The target is the chemotaxis protein CheW from Cyanobacteriota, and the binder is a 63-residue minibinder.

Target sequence: MSDSLSIPKSLSSPSRNAINRLSSSGSTREQFLRLHLARNTTALLPLQELTEVLTVPIGQIVPIPHMKAWIMGVYNWRGDILWMVDLGHLVGLTPWYRQTSSTSVHKAVVLRVNTANKSSTKIKSQMLGLVVSQVEDIELCDPDGIQSPPSSTVTAELVPFLRGYWLKANGEMLTVLDGEAIMRAMPRHE

Starting binder sequence: MTITELYKEIVNQYFEALRNPNFSDEEIREITDLLIELFDIGDDDDEEELKKIKKKLDKYKSR

Predicted structure:
């Protein structure tokens, strides 16, 4: 039983002040992880929904035929099966293999979402690997300050997964994603 | 056999089956359905469901 998580090690480089603010009593701010998806798109997911940052060699994801195009396949993660999703492709951006930057590895984060068992009162969790272009720093956000989508166009692919936008003082607009909605997009056994 | 050991056998068999070039499209679809069943279980300790998955997966073990 360890207080440290794999994500904190990867994220322990972020500013000490940001971490201290999160531990302040009475704060309404939550930690989100910045995830770069494509050229001008940076997404946020709550850090509490993320368990680990992975670096996966390109050849280690085994493709599964007849799946949605944004499902890259499965990865043998320490003896477990982890489904791997191209997160940018899921939300309507260019697939990883057609982006201008190329790399020998995939960067990914492990999403964990609690779900209710239909036939039981027990809560279970499911895990999903989300492949991204880059894992960036922690962002502190007030959940009540996350804004509804602007009246400007939101692509149809993004709509199901869009929780809202976080507008920073410097004008940067970050796309806040809904981890539960991402998990619900996965194929389901009837 | 423990639930952990059963799960590890299932995972090993899945990856062996996915690497096998001899399966037909129908067999690949059945294997895929089993992966989806396993995903739906998540971290639920449902030994009966894992045993059902294992039994179905064993059909492909000798290919």
């Amino acid at each position: 039983m360890s207080d440290s998580l794999s994500i904190p090690k990867s994220l322990s480089s972020p500013s000490r002040n940001a971490i201290n603010r999160l531990s302040s009593s009475g704060s309404t701010r939550e930690q989100f992880l910045r995830l770069h998806l494509a050229r001008n798109t940076t997404a946020l997911l709550p850090l509490q929904e993320l368990t680990e940052v992975l670096t996966v060699p390109i050849g280690q994801i085994v493709p599964i035929p007849h799946m949605k195009a944004w499902i890259m396949g499965v990865y043998n993660w320490r003896g477990d099966i982890l489904w791997m999703v191209d997160l940018g492709h899921l939300v309507g951006l260019t697939p990883w293999y057609r982006q201008t930057s190329s790399t020998s590895v995939h960067k990914a984060v492990v999403l964990r979402v609690n779900t209710a068992n239909k036939s039981s009162t027990k809560i279970k969790s499911q895990m999903l690997g989300l492949v991204v272009s880059q894992v960036e720093d922690i962002e502190l956000c007030d959940p009540d300050g996350i804004q509804s989508p602007p009246s400007s166009t939101v692509t149809a692919e993004l709509v199901p997964f869009l929780r809202g936008y976080w507008l920073k003082a410097n004008g940067e607009m970050l796309t806040v994603l809904d981890g539960e909605a991402i998990m619900r997009a996965m194929p389901r056994h009837e | 056999m423990t639930i952990t050991e059963l799960y590890k056998e299932i995972v090993n068999q899945y990856f062996e089956a996915l690497r096998n070039p001899n399966f037909s499209d129908e067999e690949i679809r059945e294997i895929t359905d089993l992966l989806i069943e396993l995903f739906d279980i998540g971290d639920d300790d449902d030994e009966e469901e894992l045993k059902k998955i294992k039994k179905k997966l064993d059909k492909y073990k000798s290919r």

Every structure and every verdict on binding below is computed, not measured in an experiment.

The first mutant carries V11M+I36Y, and it is predicted to impair binding severely compared with the baseline, meaning the best design up to that point. The baseline stays as it is. In the baseline, V11 on the binder's first helix rests against the target's strand residues D80 and I81, while I36 on the second helix covers W83 and the loop residues P187, R188 and H189. The model gives no trustworthy placement for the mutant, so its new contacts can't be read. Both new side chains are larger than the old ones, and a likely problem is that the space beside them is limited.

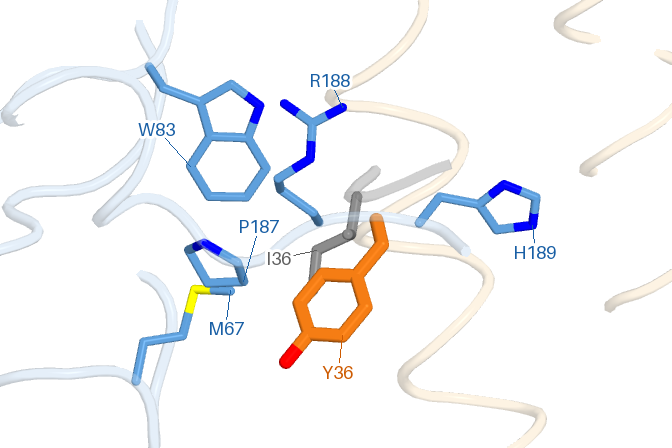
Close-up of I36Y, with the old side chain in gray, the new one in orange and target residues M67, W83, P187, R188 and H189 in blue. The close-ups each come from a single predicted structure, whose polar contacts are dashed; the text follows the consensus of the predictions, so the two can differ.

Next comes V11A+D44N, which is computed to be highly unfavorable, so neither swap is kept. A11 is a smaller side chain than V11 and has less surface to offer the target's D80 and I81. D44, in the loop after the second helix, hydrogen-bonds to the target's N117 in the baseline; N44 is similar in size but has no charge. The mutant's pose is too uncertain to show which contacts survive, and the pair doesn't reveal which swap matters more.

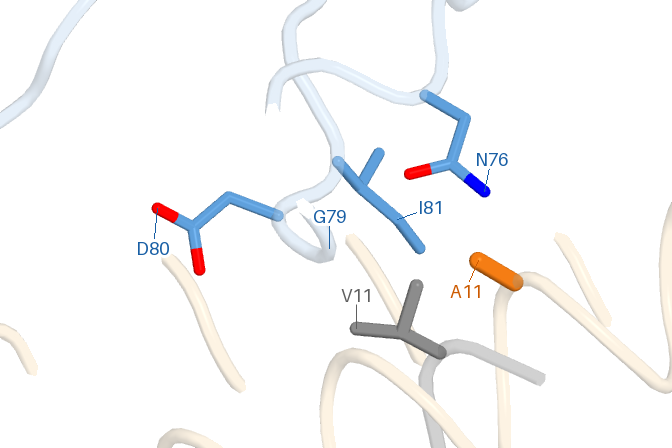
Close-up of V11A, laid onto the baseline's pose, near target residues N76, G79, D80 and I81.

The mutant V11G+F39L is predicted to weaken binding by a wide margin, and the baseline is unchanged. G11 has no side chain to set against D80 and I81. On the second helix, F39 packs against the target's W83, Q126, M183 and M186, and its backbone hydrogen-bonds to Q126. L39 is still greasy but no longer aromatic. Lost hydrophobic surface probably contributes, although the modelled pose is again too unsure to confirm it.

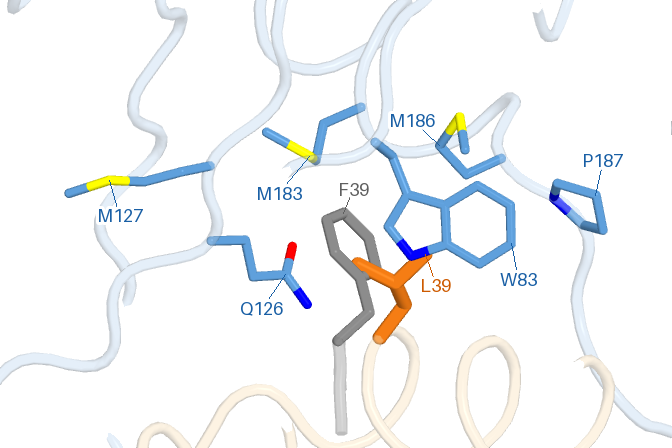
Close-up of F39L from the V11G+F39L mutant, with target residues W83, Q126, M127, M183, M186 and P187.

With Y14S+F39L, binding is again predicted to be far weaker, and the baseline carries on. This time the contacts can be read. Y14, on the first helix, packs on the target's I81, but S14 keeps no lasting contact. L39 holds on to W83 alone, losing Q126, M183 and M186 along with the backbone hydrogen bond. Nearby, the binder's L35 loses I64 and D43 loses a hydrogen bond to S125. Serine is small and polar, so it is probably a poor partner for greasy I81, but the two swaps can't be separated.

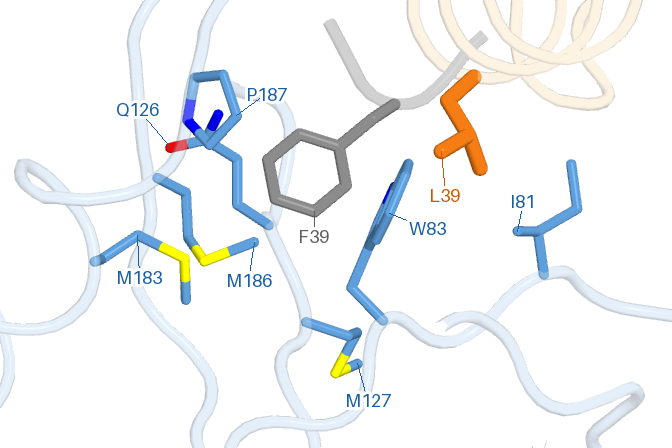
Close-up of F39L from the Y14S+F39L mutant, with target residues I81, W83, Q126, M127, M183, M186 and P187.

The mutant Y7H+R29E is predicted to leave binding about where it was, so the baseline is kept. Y7 sits on the first helix and packs on the target's D80; H7 hydrogen-bonds to D80 instead. R29, on the second helix, packs on H66 in a target loop, and E29 makes only slight contact there. The binder's E37 also loses its hydrogen bond to H189. The new polar contact at D80 may offset these losses, but the pair can't prove it.

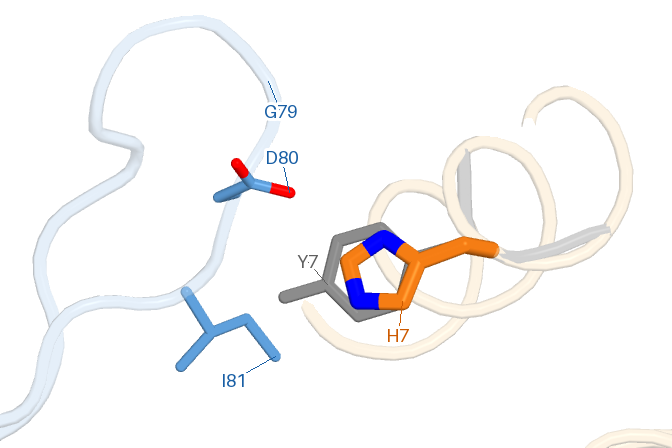
Close-up of Y7H from the Y7H+R29E mutant, near target residues G79, D80 and I81.

T32A+I36V is computed to be strongly unfavorable, and neither swap is carried forward. Both positions lie on the second helix. T32 packs on the target's I64, and I36 covers W83, P187, R188 and H189. Each replacement is a smaller side chain, so less contact surface is a plausible reason. No reliable pose emerges for the mutant, which leaves the actual losses unseen.

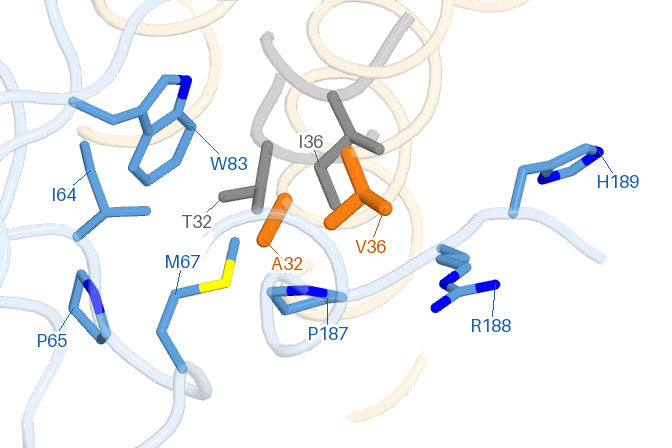
Close-up of T32A and I36V, with target residues I64, P65, M67, W83, P187, R188 and H189.

In D25N+F39V, the computed effect is a large loss of binding, and the baseline stands. D25, at the start of the second helix, only brushes the target's H66, and N25 removes its negative charge. F39 has much more at stake, since it contacts W83, Q126, M183 and M186. V39 is smaller and not aromatic, so it probably covers that patch less well. The mutant's pose can't be trusted, so this remains an inference.

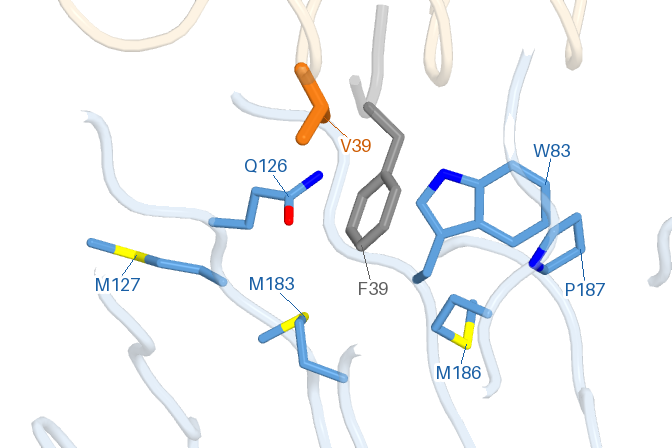
Close-up of F39V, laid onto the baseline's pose, near target residues W83, Q126, M127, M183, M186 and P187.

The mutant Y7E+F39W is predicted to impair binding greatly, and the baseline doesn't change. The whole binder shifts on the target. E7 gives up the packing on D80 and lightly touches I81, W83 and R188. W39 now packs on M67, W83, P187 and R188, without its former contacts to Q126, M183 and M186. The shift does bring some gains: Y14 reaches P63 and I64, and R29 hydrogen-bonds to H66. But V11 no longer packs on D80, and F15 no longer packs on Y75. Placing a negative E7 near negative D80 likely causes repulsion.

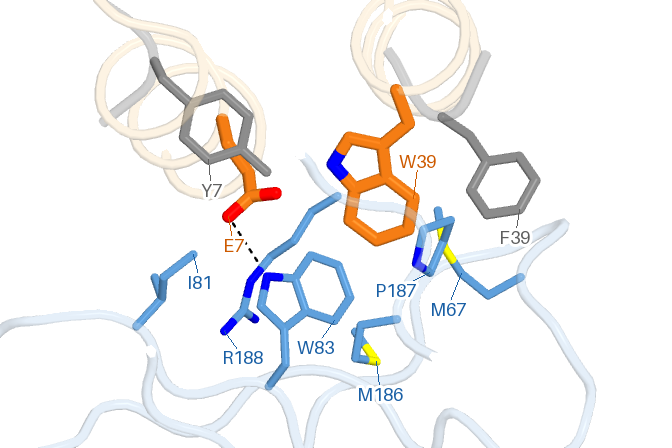
Close-up of Y7E and F39W, with the old binder laid onto the new pose, near target residues M67, I81, W83, M186, P187 and R188.

V11F+D43S is another mutant predicted to weaken binding drastically, so the baseline remains. F11 packs on the target's I64 and V74 instead of D80 and I81, and the binder's position shifts. D43, in the loop after the second helix, packs on S125 and forms several hydrogen bonds with it; S43 keeps no steady contact. T4 gains a hydrogen bond to D80 and Y7 one to W83, yet Y14 loses I81. The larger F11 probably can't occupy the space that suits V11, though the loss at D43 could matter as much.

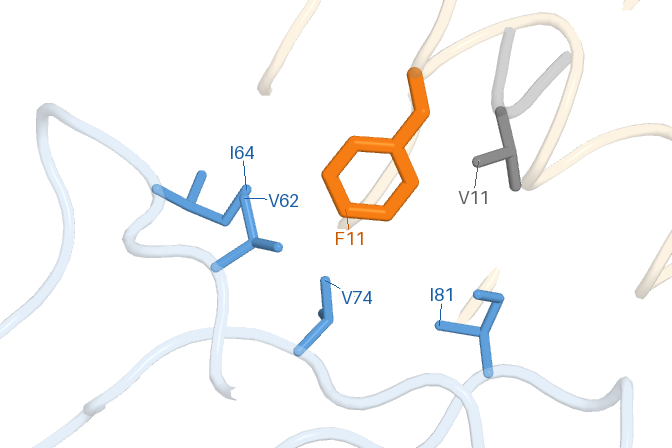
Close-up of V11F, with the old binder laid onto the new pose, near target residues V62, I64, V74 and I81.

Y7H+L38F is predicted to improve binding, and both swaps enter the baseline. H7 hydrogen-bonds to the target's D80 and also packs on it. L38, on the second helix, has only slight contact with I81, whereas F38 packs on it firmly. D25 gains a hydrogen bond to H66, while F39 loses its contact with M183. The larger aromatic F38 probably covers I81 better. Still, the swaps arrive together, so neither can claim the gain alone.

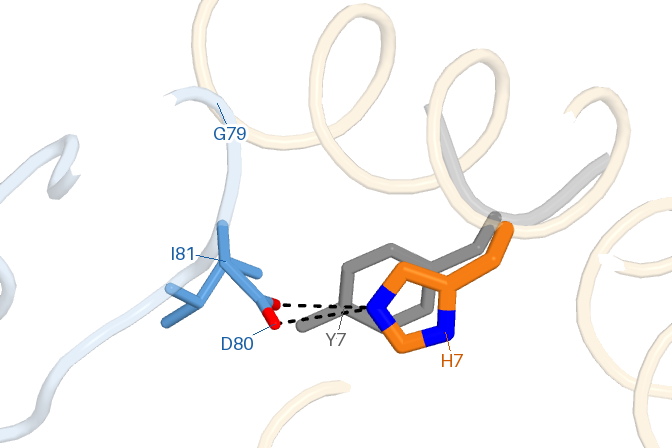
Close-up of Y7H from the Y7H+L38F mutant, near target residues G79, D80 and I81.

Built on that new baseline, Y14I+I28K is computed to be favorable, and it becomes the baseline in turn. I14 still packs on the target's I81, as Y14 does. On the second helix, K28 keeps the contact that I28 makes with P65, in a target loop. Elsewhere R19 gains V62 and L35 gains V74, while L18 loses I64. A greasy I14 is a natural match for I81, but the pair doesn't show how much each swap contributes.

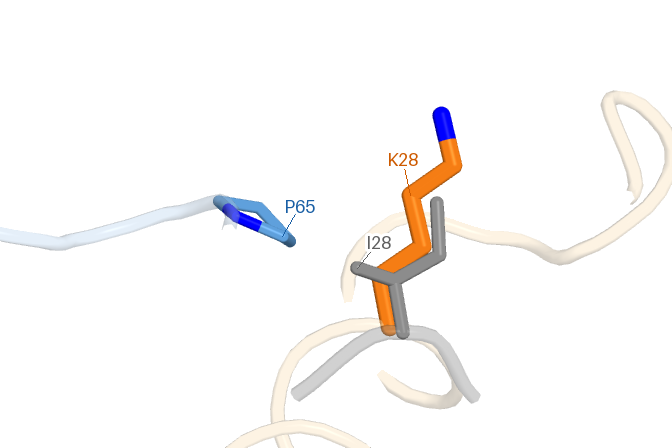
Close-up of I28K, near target residue P65.

The mutant F15L+F39I is predicted to impair binding, so the baseline keeps both phenylalanines. F15, on the first helix, spreads over the target's V62, V74, Y75, N76 and I81; L15 keeps only N76 and I81. F39 packs on W83, Q126 and M186 in this baseline, and I39 keeps W83 alone, without the backbone hydrogen bond to Q126. The smaller, nonaromatic side chains probably cover less of the target. A backbone hydrogen bond between D43 and S125 is lost as well.

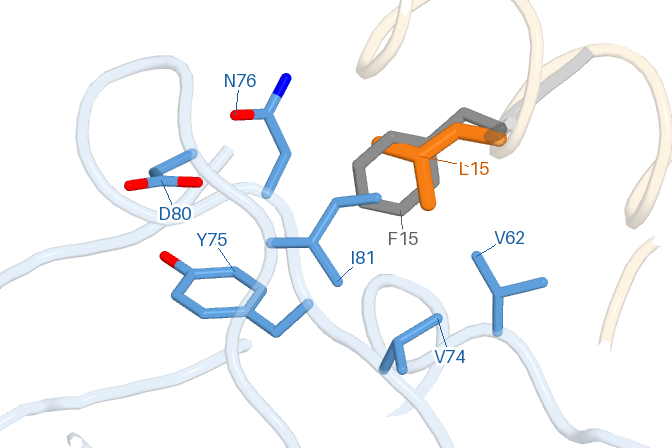
Close-up of F15L, with target residues V62, V74, Y75, N76, D80 and I81.

With F23V+E49S, binding is predicted to weaken, and neither swap is adopted. F23 lies in the loop between the first two helices and E49 on the third helix. Neither has a steady contact with the target before or after the change. Some neighbors do shift: R19 loses V62, K28 loses P65 and I36 loses W83, while L18 gains I64 and F39 gains M183. The contacts don't explain how the swaps cause this.

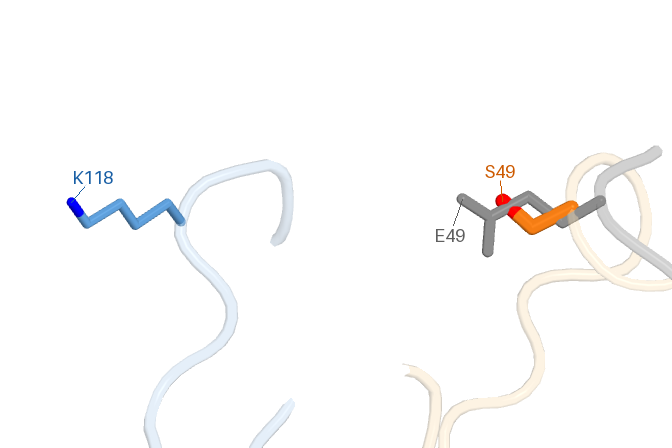
Close-up of E49S, with target residue K118.

R29Y+D40Q is predicted to make no real difference to binding, and the baseline is retained. Y29 still packs on and hydrogen-bonds to the target's H66, as R29 does. D40, near the end of the second helix, packs on H189 and uses its backbone to hydrogen-bond to K124. Q40 loses that bond but packs on R188 and H189, and its side chain hydrogen-bonds to the backbone of H189. D33 also gains contact with H189. These gains and losses may roughly cancel.

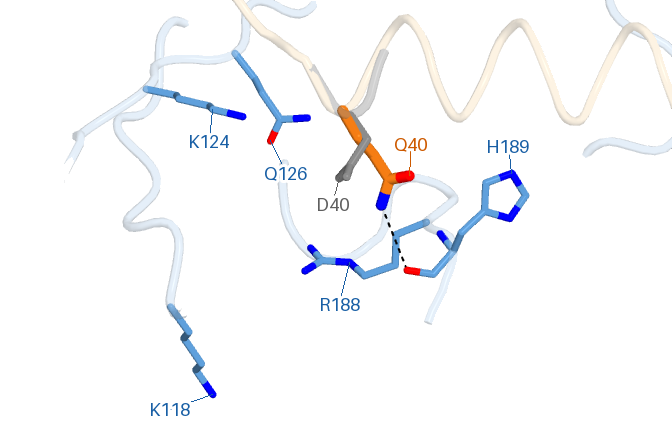
Close-up of D40Q, near target residues K118, K124, Q126, R188 and H189.

T32V+F39W is computed to be unfavorable, and the baseline is unchanged. W39 keeps F39's contacts with W83, Q126 and M186, including the backbone hydrogen bond to Q126, and adds M183. V32 packs on I64 and P65, but T32's side-chain hydrogen bond to the backbone of P65 is gone, and K28 loses its packing on P65. Valine's side chain can't form hydrogen bonds, so that loss is a reasonable suspect, though the larger W39 isn't cleared.

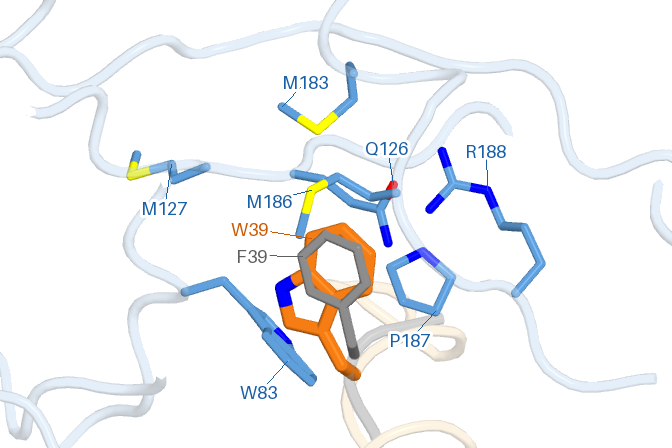
Close-up of F39W from the T32V+F39W mutant, with target residues W83, Q126, M127, M183, M186, P187 and R188.

The best design is therefore the start plus Y7H+L38F+Y14I+I28K, and it is predicted to bind far more strongly than the start.

Final binder sequence: MTITELHKEIVNQIFEALRNPNFSDEEKREITDLLIEFFDIGDDDDEEELKKIKKKLDKYKSR

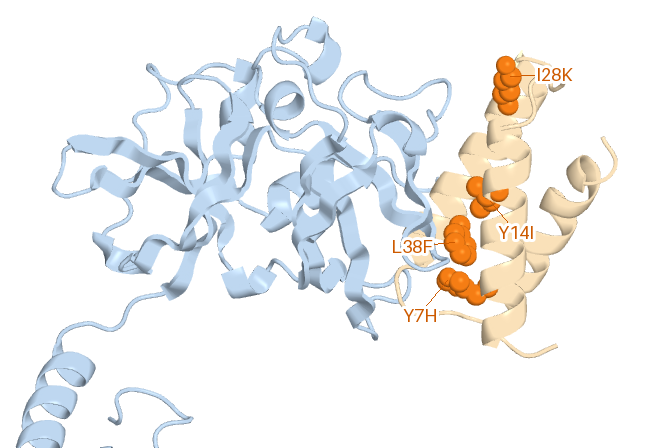
The whole final complex, with the target in pale blue, the binder in pale orange and the side chains that differ from the start shown as orange spheres.

For this target, the predictions favor a greasy core flanked by polar contacts. On the binder's first helix, F15 spans V62 to I81, and V11 seems to need its medium size: M, A, G and F all appear in much weaker mutants, though always beside another swap. Position 14 suits a greasy side chain facing I81; I14 is in the best design, while S14 loses the contact. On the second helix, F39 is worth keeping, since every mutant with L, V, I or W there is predicted to be weaker, again never in isolation. I36 covers W83 and the loop from P187 to H189, and both Y and V come with large predicted losses. F38 adds an aromatic contact to I81.

Around this core, H7 suits acidic D80, whereas an acidic residue there is best avoided. T32 both packs on I64 and hydrogen-bonds to the backbone of P65, and neither A nor V does well in its pairings. K28 can sit against P65. D43 binds S125 and D44 pairs with positively charged K122, so their acidic groups are sensible to keep, though the evidence from swaps is indirect. Positions 29 and 40 look more tolerant. Finally, F23 and E49 are a caution: residues without steady target contacts may still matter.